Nanobody mutations against a DUF1801 domain-containing protein

The target, a DUF1801 domain-containing protein from a Chloroflexota bacterium: MADSAALEAGVNRLLEEHPPGLQAIERALRATIQAAFPSAIEQVDFGNKLIAFGHSMKIRGLLFAIIAHKEHVNLQLADGADLADPTGLIEGTGKRIRHVKIRSVEAASSPGVVALILAQLAARPAA

The starting binder, a nanobody (VHH) of 113 residues: DVQLVESGGGLVQPGGSLRLSCAASESIFRNSVLAWYRQGPGEQRELVAVILANGIAFYADSVKGRFTISRDNAKNMVYLLMSNLRPEDTAVYYCNRLFGRPWGQGTQVTVSS

The two are predicted to dock like this:
């Protein structure tokens, strides 16, 4: 209850600094992650300006981040280099960490994005 | 030993409706995320709709508002209700677990005037 209220306040504080269009995308993507990963531990990281999701907040437990950029929102995938990507959404060159660029509210809830969230969950199950 | 049997396809006119069915074994179906894919002539297979074990569904933009995925966990069935069909919906439709193998034979949907 109290932790949930603090989390929501933190999300609102982080997102209100962003243009309304990006805010809408971030909220839609957050809702998609919550639907696919209802047991997520979620934390706002004001220092890095992101929302993190995982089984824990330790590096090995982190699975996703929502990161705003100037004209899009990134869904960061901890094991993105190794995930099945049937719709070709994954970008980036990191050894493991990759991302999906999300440019609309509709894209934030697309089956391709859901598939990647589920693939990341399967790749890094709870300990 | 996976058996997926798609059915319910056919020839319909634009604006028409069809209901596709997919029967799967309990071991495939139980607690699985299920999906409908389609493959049009000369195209790659594409993900059309996803339904989580708890019934929450997600749709490709091209079919949102026209297609409805549903599941009947007691009967190990997944369905795709297609309405307001368009010629570009013409494809072989496949069901599976998300990322599942192997594929069934699929069911042909042809939308033509």
């Amino acid at each position: 209850m109290a932790d949930s209220a603090a989390l929501e306040a933190g999300v609102n504080r982080l997102l209100e600094e962003h243009p309304p269009g990006l805010q809408a995308i971030e909220r839609a993507l957050r809702a998609t992650i919550q639907a696919a990963f209802p047991s997520a531990i979620e934390q706002v990281d004001f220092g890095n300006k992101l929302i993190a999701f995982g089984h824990s907040m330790k590096i090995r437990g982190l699975l996703f981040a929502i990161i705003a950029h100037k004209e899009h929102v990134n869904l960061q995938l901890a094991d993105g280099a190794d995930l099945a990507d049937p719709t070709g959404l994954i970008e980036g060159t990191g050894k493991r960490i990759r991302h999906v660029k999300i440019r609309s509210v509709e894209a934030a809830s697309s089956p391709g994005v859901v598939a990647l969230i589920l693939a990341q969950l399967a790749a890094r199950p709870a300990a | 030993d996976v058996q997926l049997v798609e059915s319910g396809g056919g020839l319909v006119q634009p604006g028409g409706s069809l209901r596709l069915s997919c029967a799967a074994s309990e071991s495939i179906f139980r607690n699985s995320v299920l999906a409908w894919y389609r493959q049009g002539p000369g195209e790659q297979r594409e993900l059309v709709a996803v339904i989580l074990a708890n019934g929450i569904a997600f749709y490709a933009d091209s079919v949102k508002g026209r297609f409805t995925i549903s599941r009947d966990n007691a009967k190990n069935m997944v369905y795709l209700l297609m309405s307001n069909l368009r010629p570009e919906d013409t494809a072989v439709y496949y069901c599976n677990r998300l990322f599942g193998r192997p594929w069934g034979q699929g069911t042909q949907v042809t939308v033509s005037s």

The site on the target was mostly helical and largely nonpolar. It comprised Thr32, Ala35 and Ala36 in one stretch, Glu106, Ser109, Pro111, Gly112, Val114, Ala115, Leu118 and Ala119 in another, and Pro86 in a loop. Residues are numbered sequentially along each chain, not by an antibody scheme.

All structures were computer models, and every effect on binding was predicted from them rather than measured. Each step made one mutation in the incumbent, the best design up to that point.

1. Leu98→Val shortened a side chain in the binder's CDR3. The starting design had no reliable placement on the target, so the leucine had no assignable contacts. In the prediction, the variant looked like a better binder than the start, and it became the incumbent. Val98 rested against target Ala115 and Leu118, where its compact, branched side chain probably fitted the helix surface more easily.

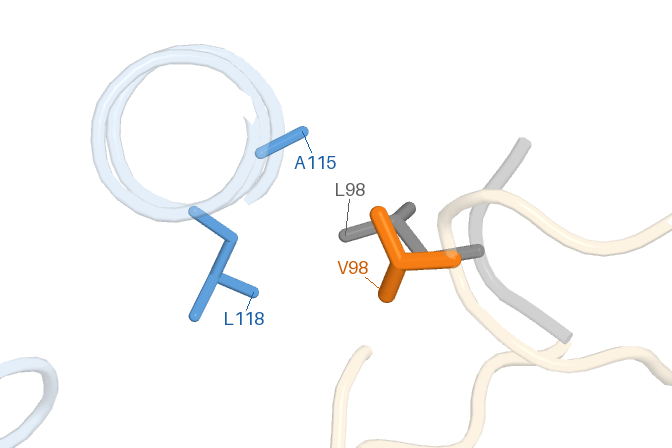
Leu98→Val beside target Ala115 and Leu118, with the old side chain in gray, the new one in orange and target residues in blue. Only one of the repeated predictions is pictured each time, with dashes for its possible hydrogen bonds; a bond that most other predictions lack is treated as absent in the text.

2. Phe58→Ile replaced a CDR2 ring that lay against target Thr32, Ser109, Pro111 and Val114. The predicted effect on affinity was strongly detrimental, and Phe58 stayed. The variant could not be placed with confidence. Isoleucine is also hydrophobic, but it presumably lacked the breadth to span both stretches of the site.

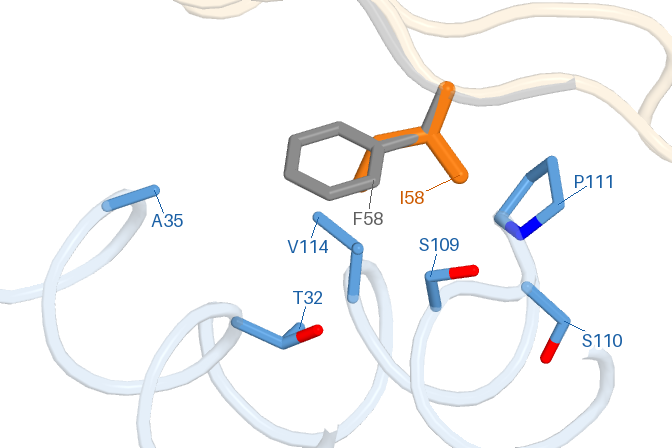
Phe58→Ile laid onto the earlier design's pose, near target Thr32, Ser109, Pro111 and Val114.

3. Phe58→Tyr added a hydroxyl to the same ring, the one contacting target Thr32, Ser109, Pro111 and Val114. Set against the incumbent, the variant was predicted to bind far more weakly and was dropped. No dependable binding position emerged. Aromatic character alone appeared insufficient, perhaps because the hydroxyl found neither room nor a hydrogen-bond partner.

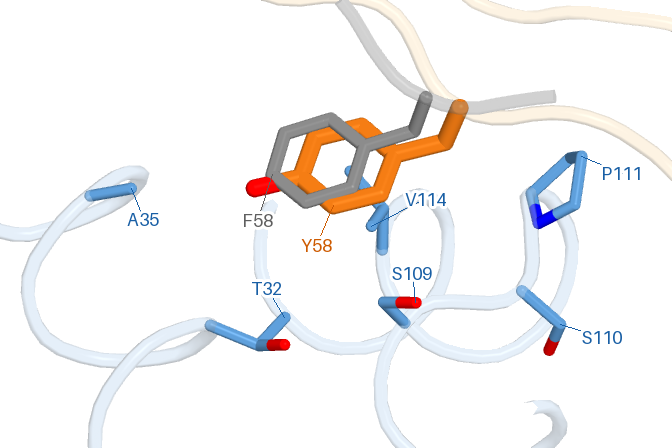
Phe58→Tyr with target Thr32, Ser109, Pro111 and Val114.

4. Asn54→Thr altered a CDR2 residue that had no consistent contact with the target. Modelled binding surpassed that of the incumbent, and the mutation was carried forward. Thr54 made no consistent contact either, so the contacts did not explain the gain. An effect on the shape of the loop was one possibility.

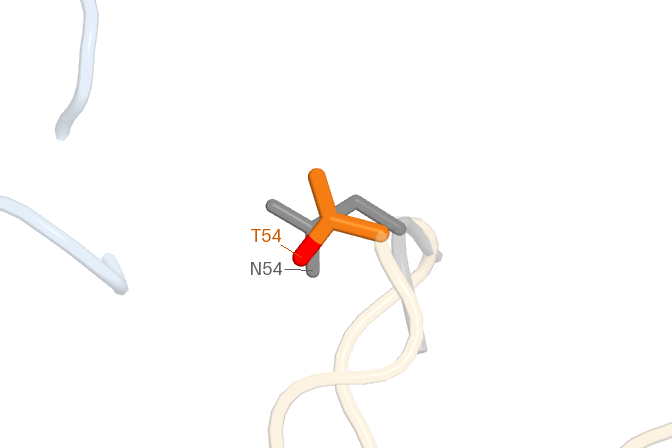
Asn54→Thr, with no target residue close enough to be drawn.

5. Val98→Leu restored the original CDR3 residue where valine touched target Ala115 and Leu118, this time with Thr54 present. The variant looked like a worse binder than the incumbent in the model, so Val98 remained. Leucine reached the same residues. Together with step 1, this suggested that the shape of the side chain mattered even when its partners were unchanged.

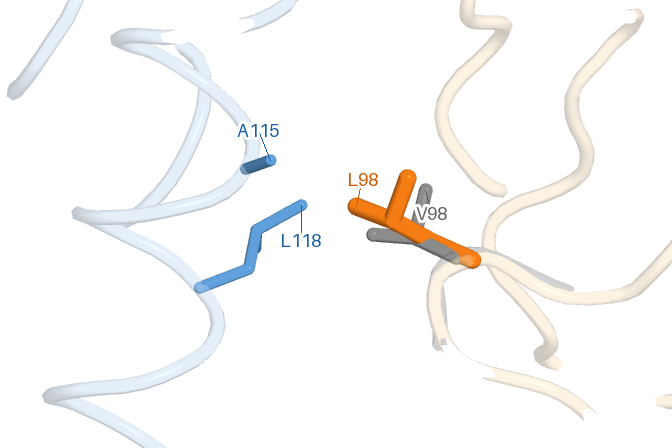
Val98→Leu next to target Ala115 and Leu118.

6. Leu34→Met exchanged hydrophobic residues at a CDR1 position with no lasting target contact. Essentially no effect on affinity was expected from the prediction, and the incumbent kept Leu34. Methionine also stayed out of the interface, which probably explained why this conservative change was tolerated.

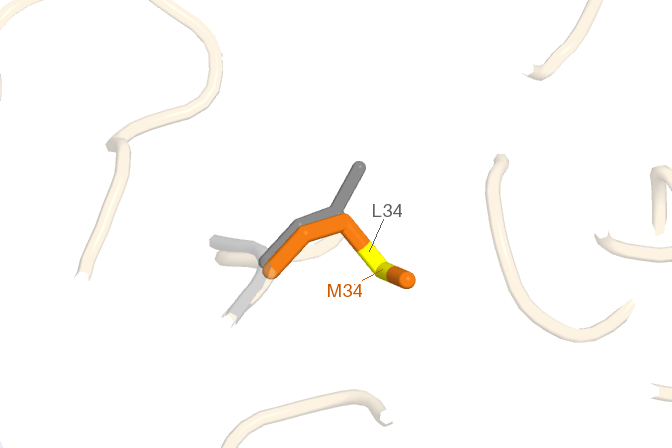
Leu34→Met, with no target residue near enough to show.

7. Phe99→Asn put a small polar residue in place of a CDR3 ring that leaned on target Ala115 and Ala119. Compared with the incumbent, the variant was computed to bind much more tightly, and it took over. Asn99 formed a hydrogen bond to the backbone of target Ala115. Such a bond depends on distance and direction, and it may have located the loop more precisely than the ring's nonpolar contacts had.

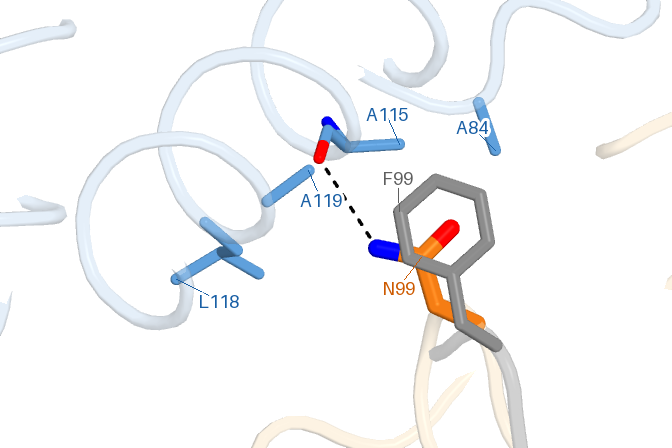
Phe99→Asn among target Ala84, Ala115, Leu118 and Ala119.

8. Val33→Gly removed a CDR1 side chain that touched target Leu118. Predicted binding exceeded that of the incumbent, and Gly33 was adopted. The glycine had no steady contact with the target, so the benefit was not evident from the contacts. Removing the valine may have eased crowding near target Leu118 or allowed the binder's backbone to adjust.

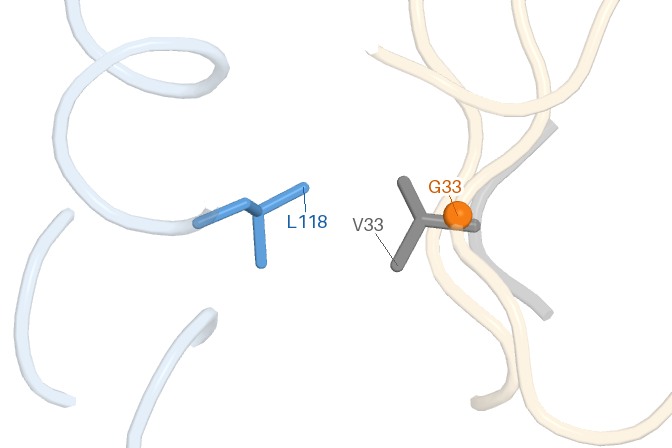
Val33→Gly beside target Leu118.

9. Leu52→Thr placed a shorter, more polar side chain where the CDR2 leucine met target Ala35. In the prediction, this looked like a much worse binder than the incumbent, and it was discarded. Thr52 only grazed target Ala35 and Ala36. Elsewhere, binder Phe58 lost its contact with target Pro111, and binder Asn99 lost its hydrogen bond. The leucine's nonpolar bulk therefore seemed to help seat the wider interface.

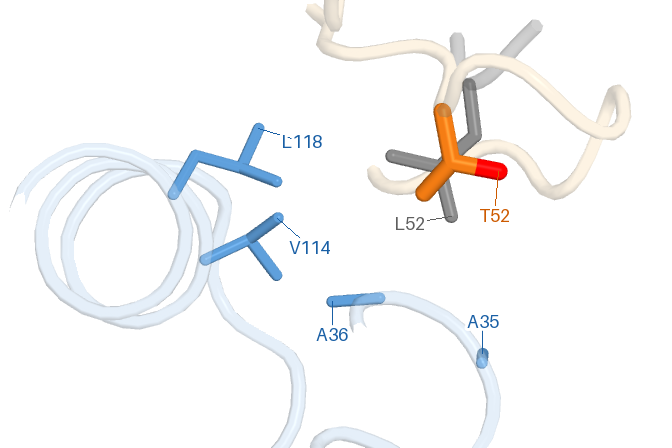
Leu52→Thr with target Ala35, Ala36, Val114 and Leu118.

10. Leu52→Tyr swapped the same leucine, which sat against target Ala35, for a large aromatic residue. The computed effect on affinity was severely detrimental, and Leu52 was retained. The model gave no trustworthy arrangement of the complex. A rigid ring with a polar tip was probably more than this space could accommodate.

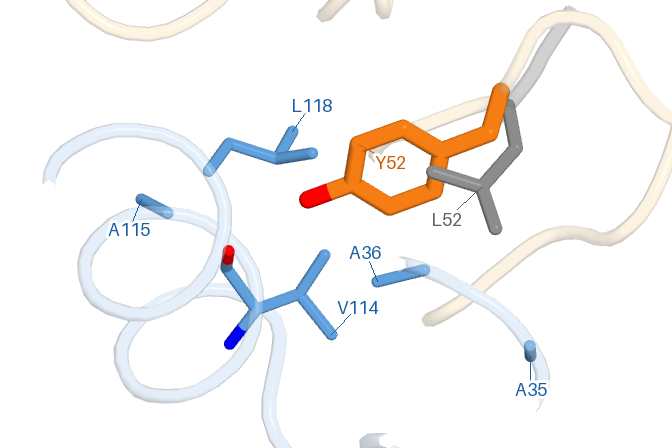
Leu52→Tyr laid onto the earlier design's pose, with target Ala35, Ala36, Val114, Ala115 and Leu118.

11. Phe58→Leu substituted an aliphatic side chain for the ring covering target Thr32, Ser109, Pro111 and Val114. Relative to the incumbent, the variant was expected to bind far more weakly and was set aside. Like the isoleucine variant, it had no well-defined position on the target. Two differently branched hydrophobic residues had now fallen short, pointing to a need for the ring's flat face.

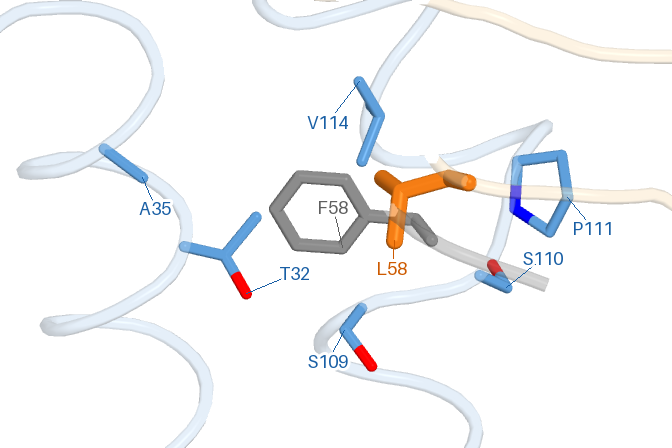
Phe58→Leu near target Thr32, Ser109, Pro111 and Val114.

12. Val50→Pro changed a CDR2 residue in contact with target Pro111. Modelled binding trailed far behind that of the incumbent, and Val50 stayed. Pro50 touched target Pro111 and Val114, while binder Leu52 and Val98 gained target Ala36 and Ala119, respectively. However, binder Ile56, Phe58 and Asp61 lost their respective contacts with target Ala35, Thr32 and Glu106. Proline restricts the backbone and lacks an amide hydrogen, so it may have distorted the strand and shifted the binding face.

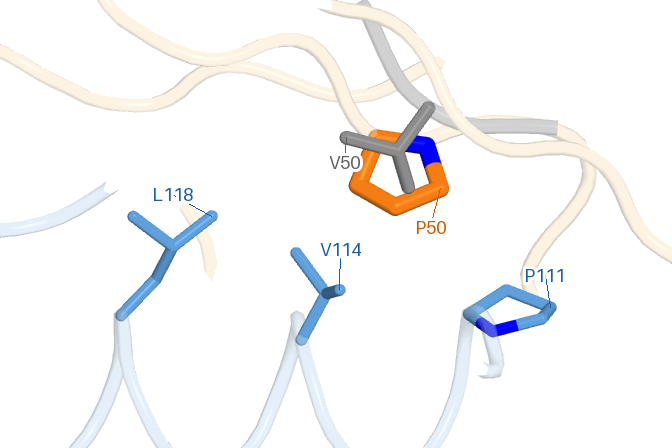
Val50→Pro with target Pro111, Val114 and Leu118.

13. Phe58→His introduced a smaller, polar ring where phenylalanine met target Thr32, Ser109, Pro111 and Val114. As modelled, the variant looked like a far poorer binder than the incumbent and was not kept. His58 still lay against target Pro111 and Val114 and made a hydrogen bond to the backbone of Ser109, but it no longer reached Thr32. The new bond apparently could not make up for the reduced nonpolar coverage.

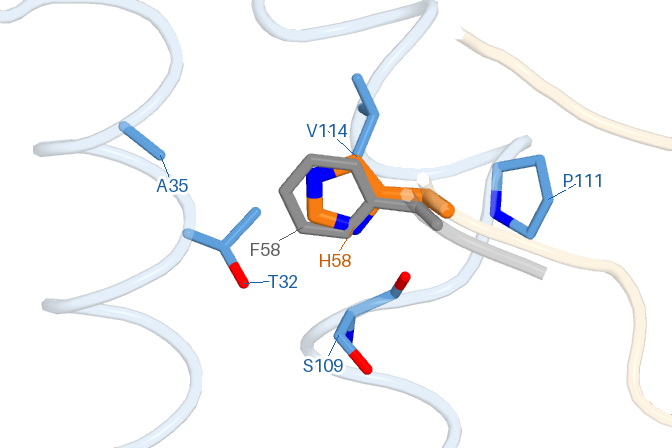
Phe58→His among target Thr32, Ala35, Ser109, Pro111 and Val114.

14. Asn99→Phe returned the original ring to CDR3, replacing the residue that hydrogen-bonded to the backbone of target Ala115. The expected effect on affinity was heavily detrimental, so Asn99 remained. Phe99 spread over target Ala84, Pro86, Ala115, Leu116 and Ala119, and binder Leu52 picked up target Ala36, but the hydrogen bond was gone. In agreement with step 7, a well-placed polar interaction seemed to be worth more here than broad packing.

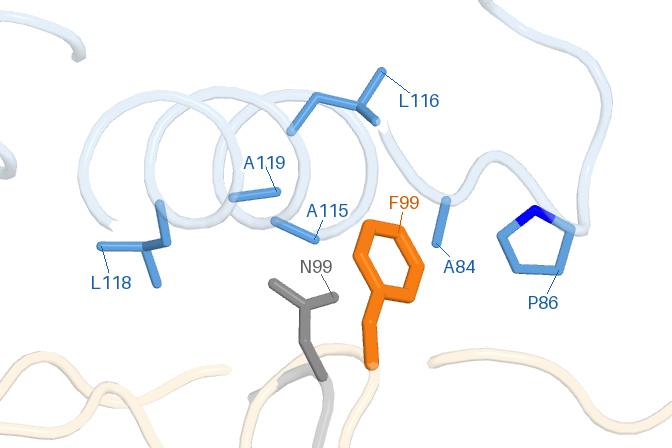
Asn99→Phe with target Ala84, Pro86, Ala115, Leu116, Leu118 and Ala119.

15. Val98→Glu brought a negative charge to the CDR3 position resting on target Ala115 and Leu118. Against the incumbent, the variant was predicted to bind much more weakly, and it was rejected. Glu98 kept both partners, and binder Val50 gained target Val114. Meanwhile, binder Ile56 lost target Ala35, and binder Phe58 lost target Thr32 and Pro111. Stripping water from a carboxylate at a nonpolar surface is costly, which probably accounted for the result and may have displaced CDR2.

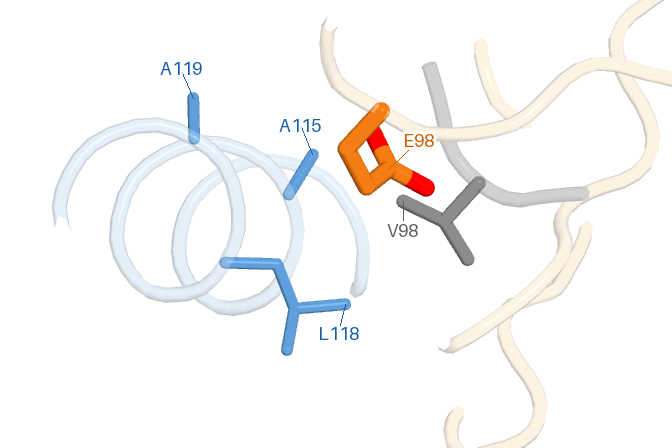
Val98→Glu beside target Ala115, Leu118 and Ala119.

16. Asn99→Ala trimmed to a methyl group the CDR3 side chain at the hydrogen bond with target Ala115. Computed binding fell far short of the incumbent's, and the asparagine was kept. Ala99 made no persistent target contact, and binder Asp61 parted from target Glu106. This argued that the gain in step 7 came from more than removing a bulky ring, and that the amide itself contributed.

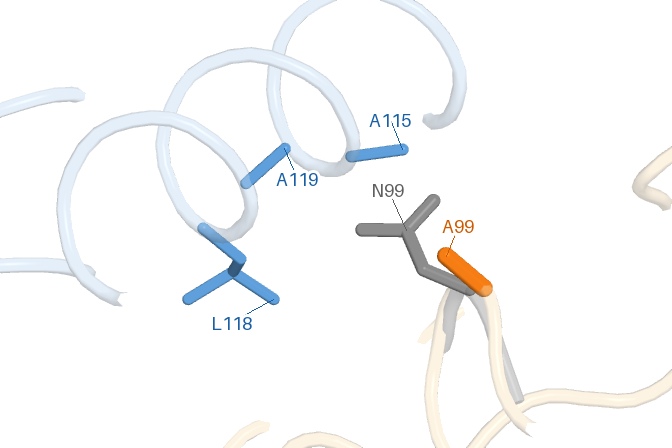
Asn99→Ala near target Ala115, Leu118 and Ala119.

17. Leu52→Asp replaced the CDR2 leucine on target Ala35 with a similarly branched but charged residue. In the prediction, the variant looked like a much worse binder than the incumbent, which stood unchanged. The nanobody adopted a different pose, with Asp52 against target Pro111. The alanine surface offered a charge no partner, which probably disfavored the earlier arrangement.

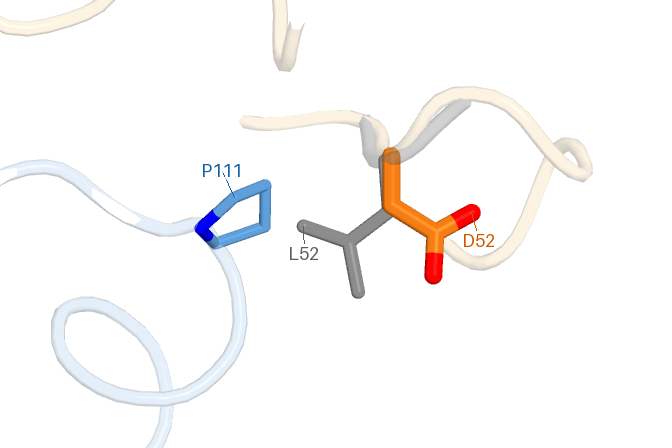
Leu52→Asp with target Pro111, the old binder laid onto the new pose.

The best design was the incumbent from step 8, carrying Val33→Gly, Asn54→Thr, Leu98→Val and Phe99→Asn. It was predicted to bind far better than the start, and its interface was modelled with confidence.

Its sequence: DVQLVESGGGLVQPGGSLRLSCAASESIFRNSGLAWYRQGPGEQRELVAVILATGIAFYADSVKGRFTISRDNAKNMVYLLMSNLRPEDTAVYYCNRVNGRPWGQGTQVTVSS

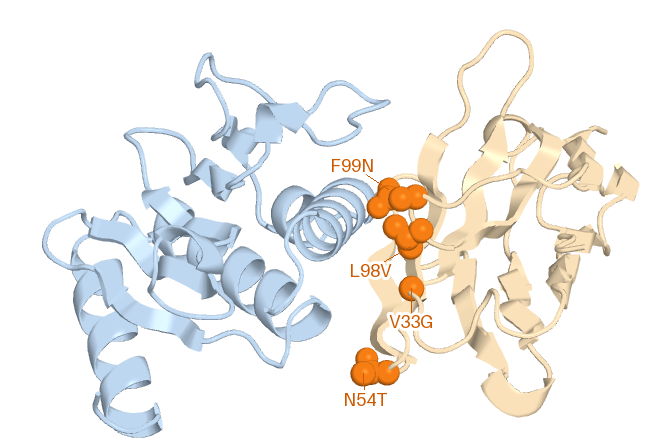
The whole final complex, with the target in pale blue, the binder in pale orange and the side chains that differ from the start as orange spheres.

Against this target, the predictions favored a closely fitted nonpolar face supported by a backbone hydrogen bond. In the binder's CDR2, position 58 called for an unsubstituted phenyl ring across target Thr32, Ser109, Pro111 and Val114; isoleucine, leucine, tyrosine and histidine all fared far worse. Position 52 favored a medium-sized hydrophobic residue, leucine, on target Ala35, and position 50 favored valine over proline on target Pro111. Binder Ile56 on target Ala35, and framework Leu47 and Asp61 on target Pro111 and Glu106 respectively, also belonged to the interface, but were never varied.

In CDR3, the predictions favored compact valine at position 98, against target Ala115 and Leu118, and asparagine at position 99, bonded to the backbone of target Ala115. Binder Gly33 and Thr54 were preferred without steady target contacts, for reasons that remained uncertain. The changes to avoid were negative charge at 52 or 98, threonine or tyrosine at 52, proline at 50, and loss of either the phenyl ring at 58 or the amide at 99. Additional contacts were not favored when they came at the expense of the packing around Phe58 or the hydrogen bond from Asn99.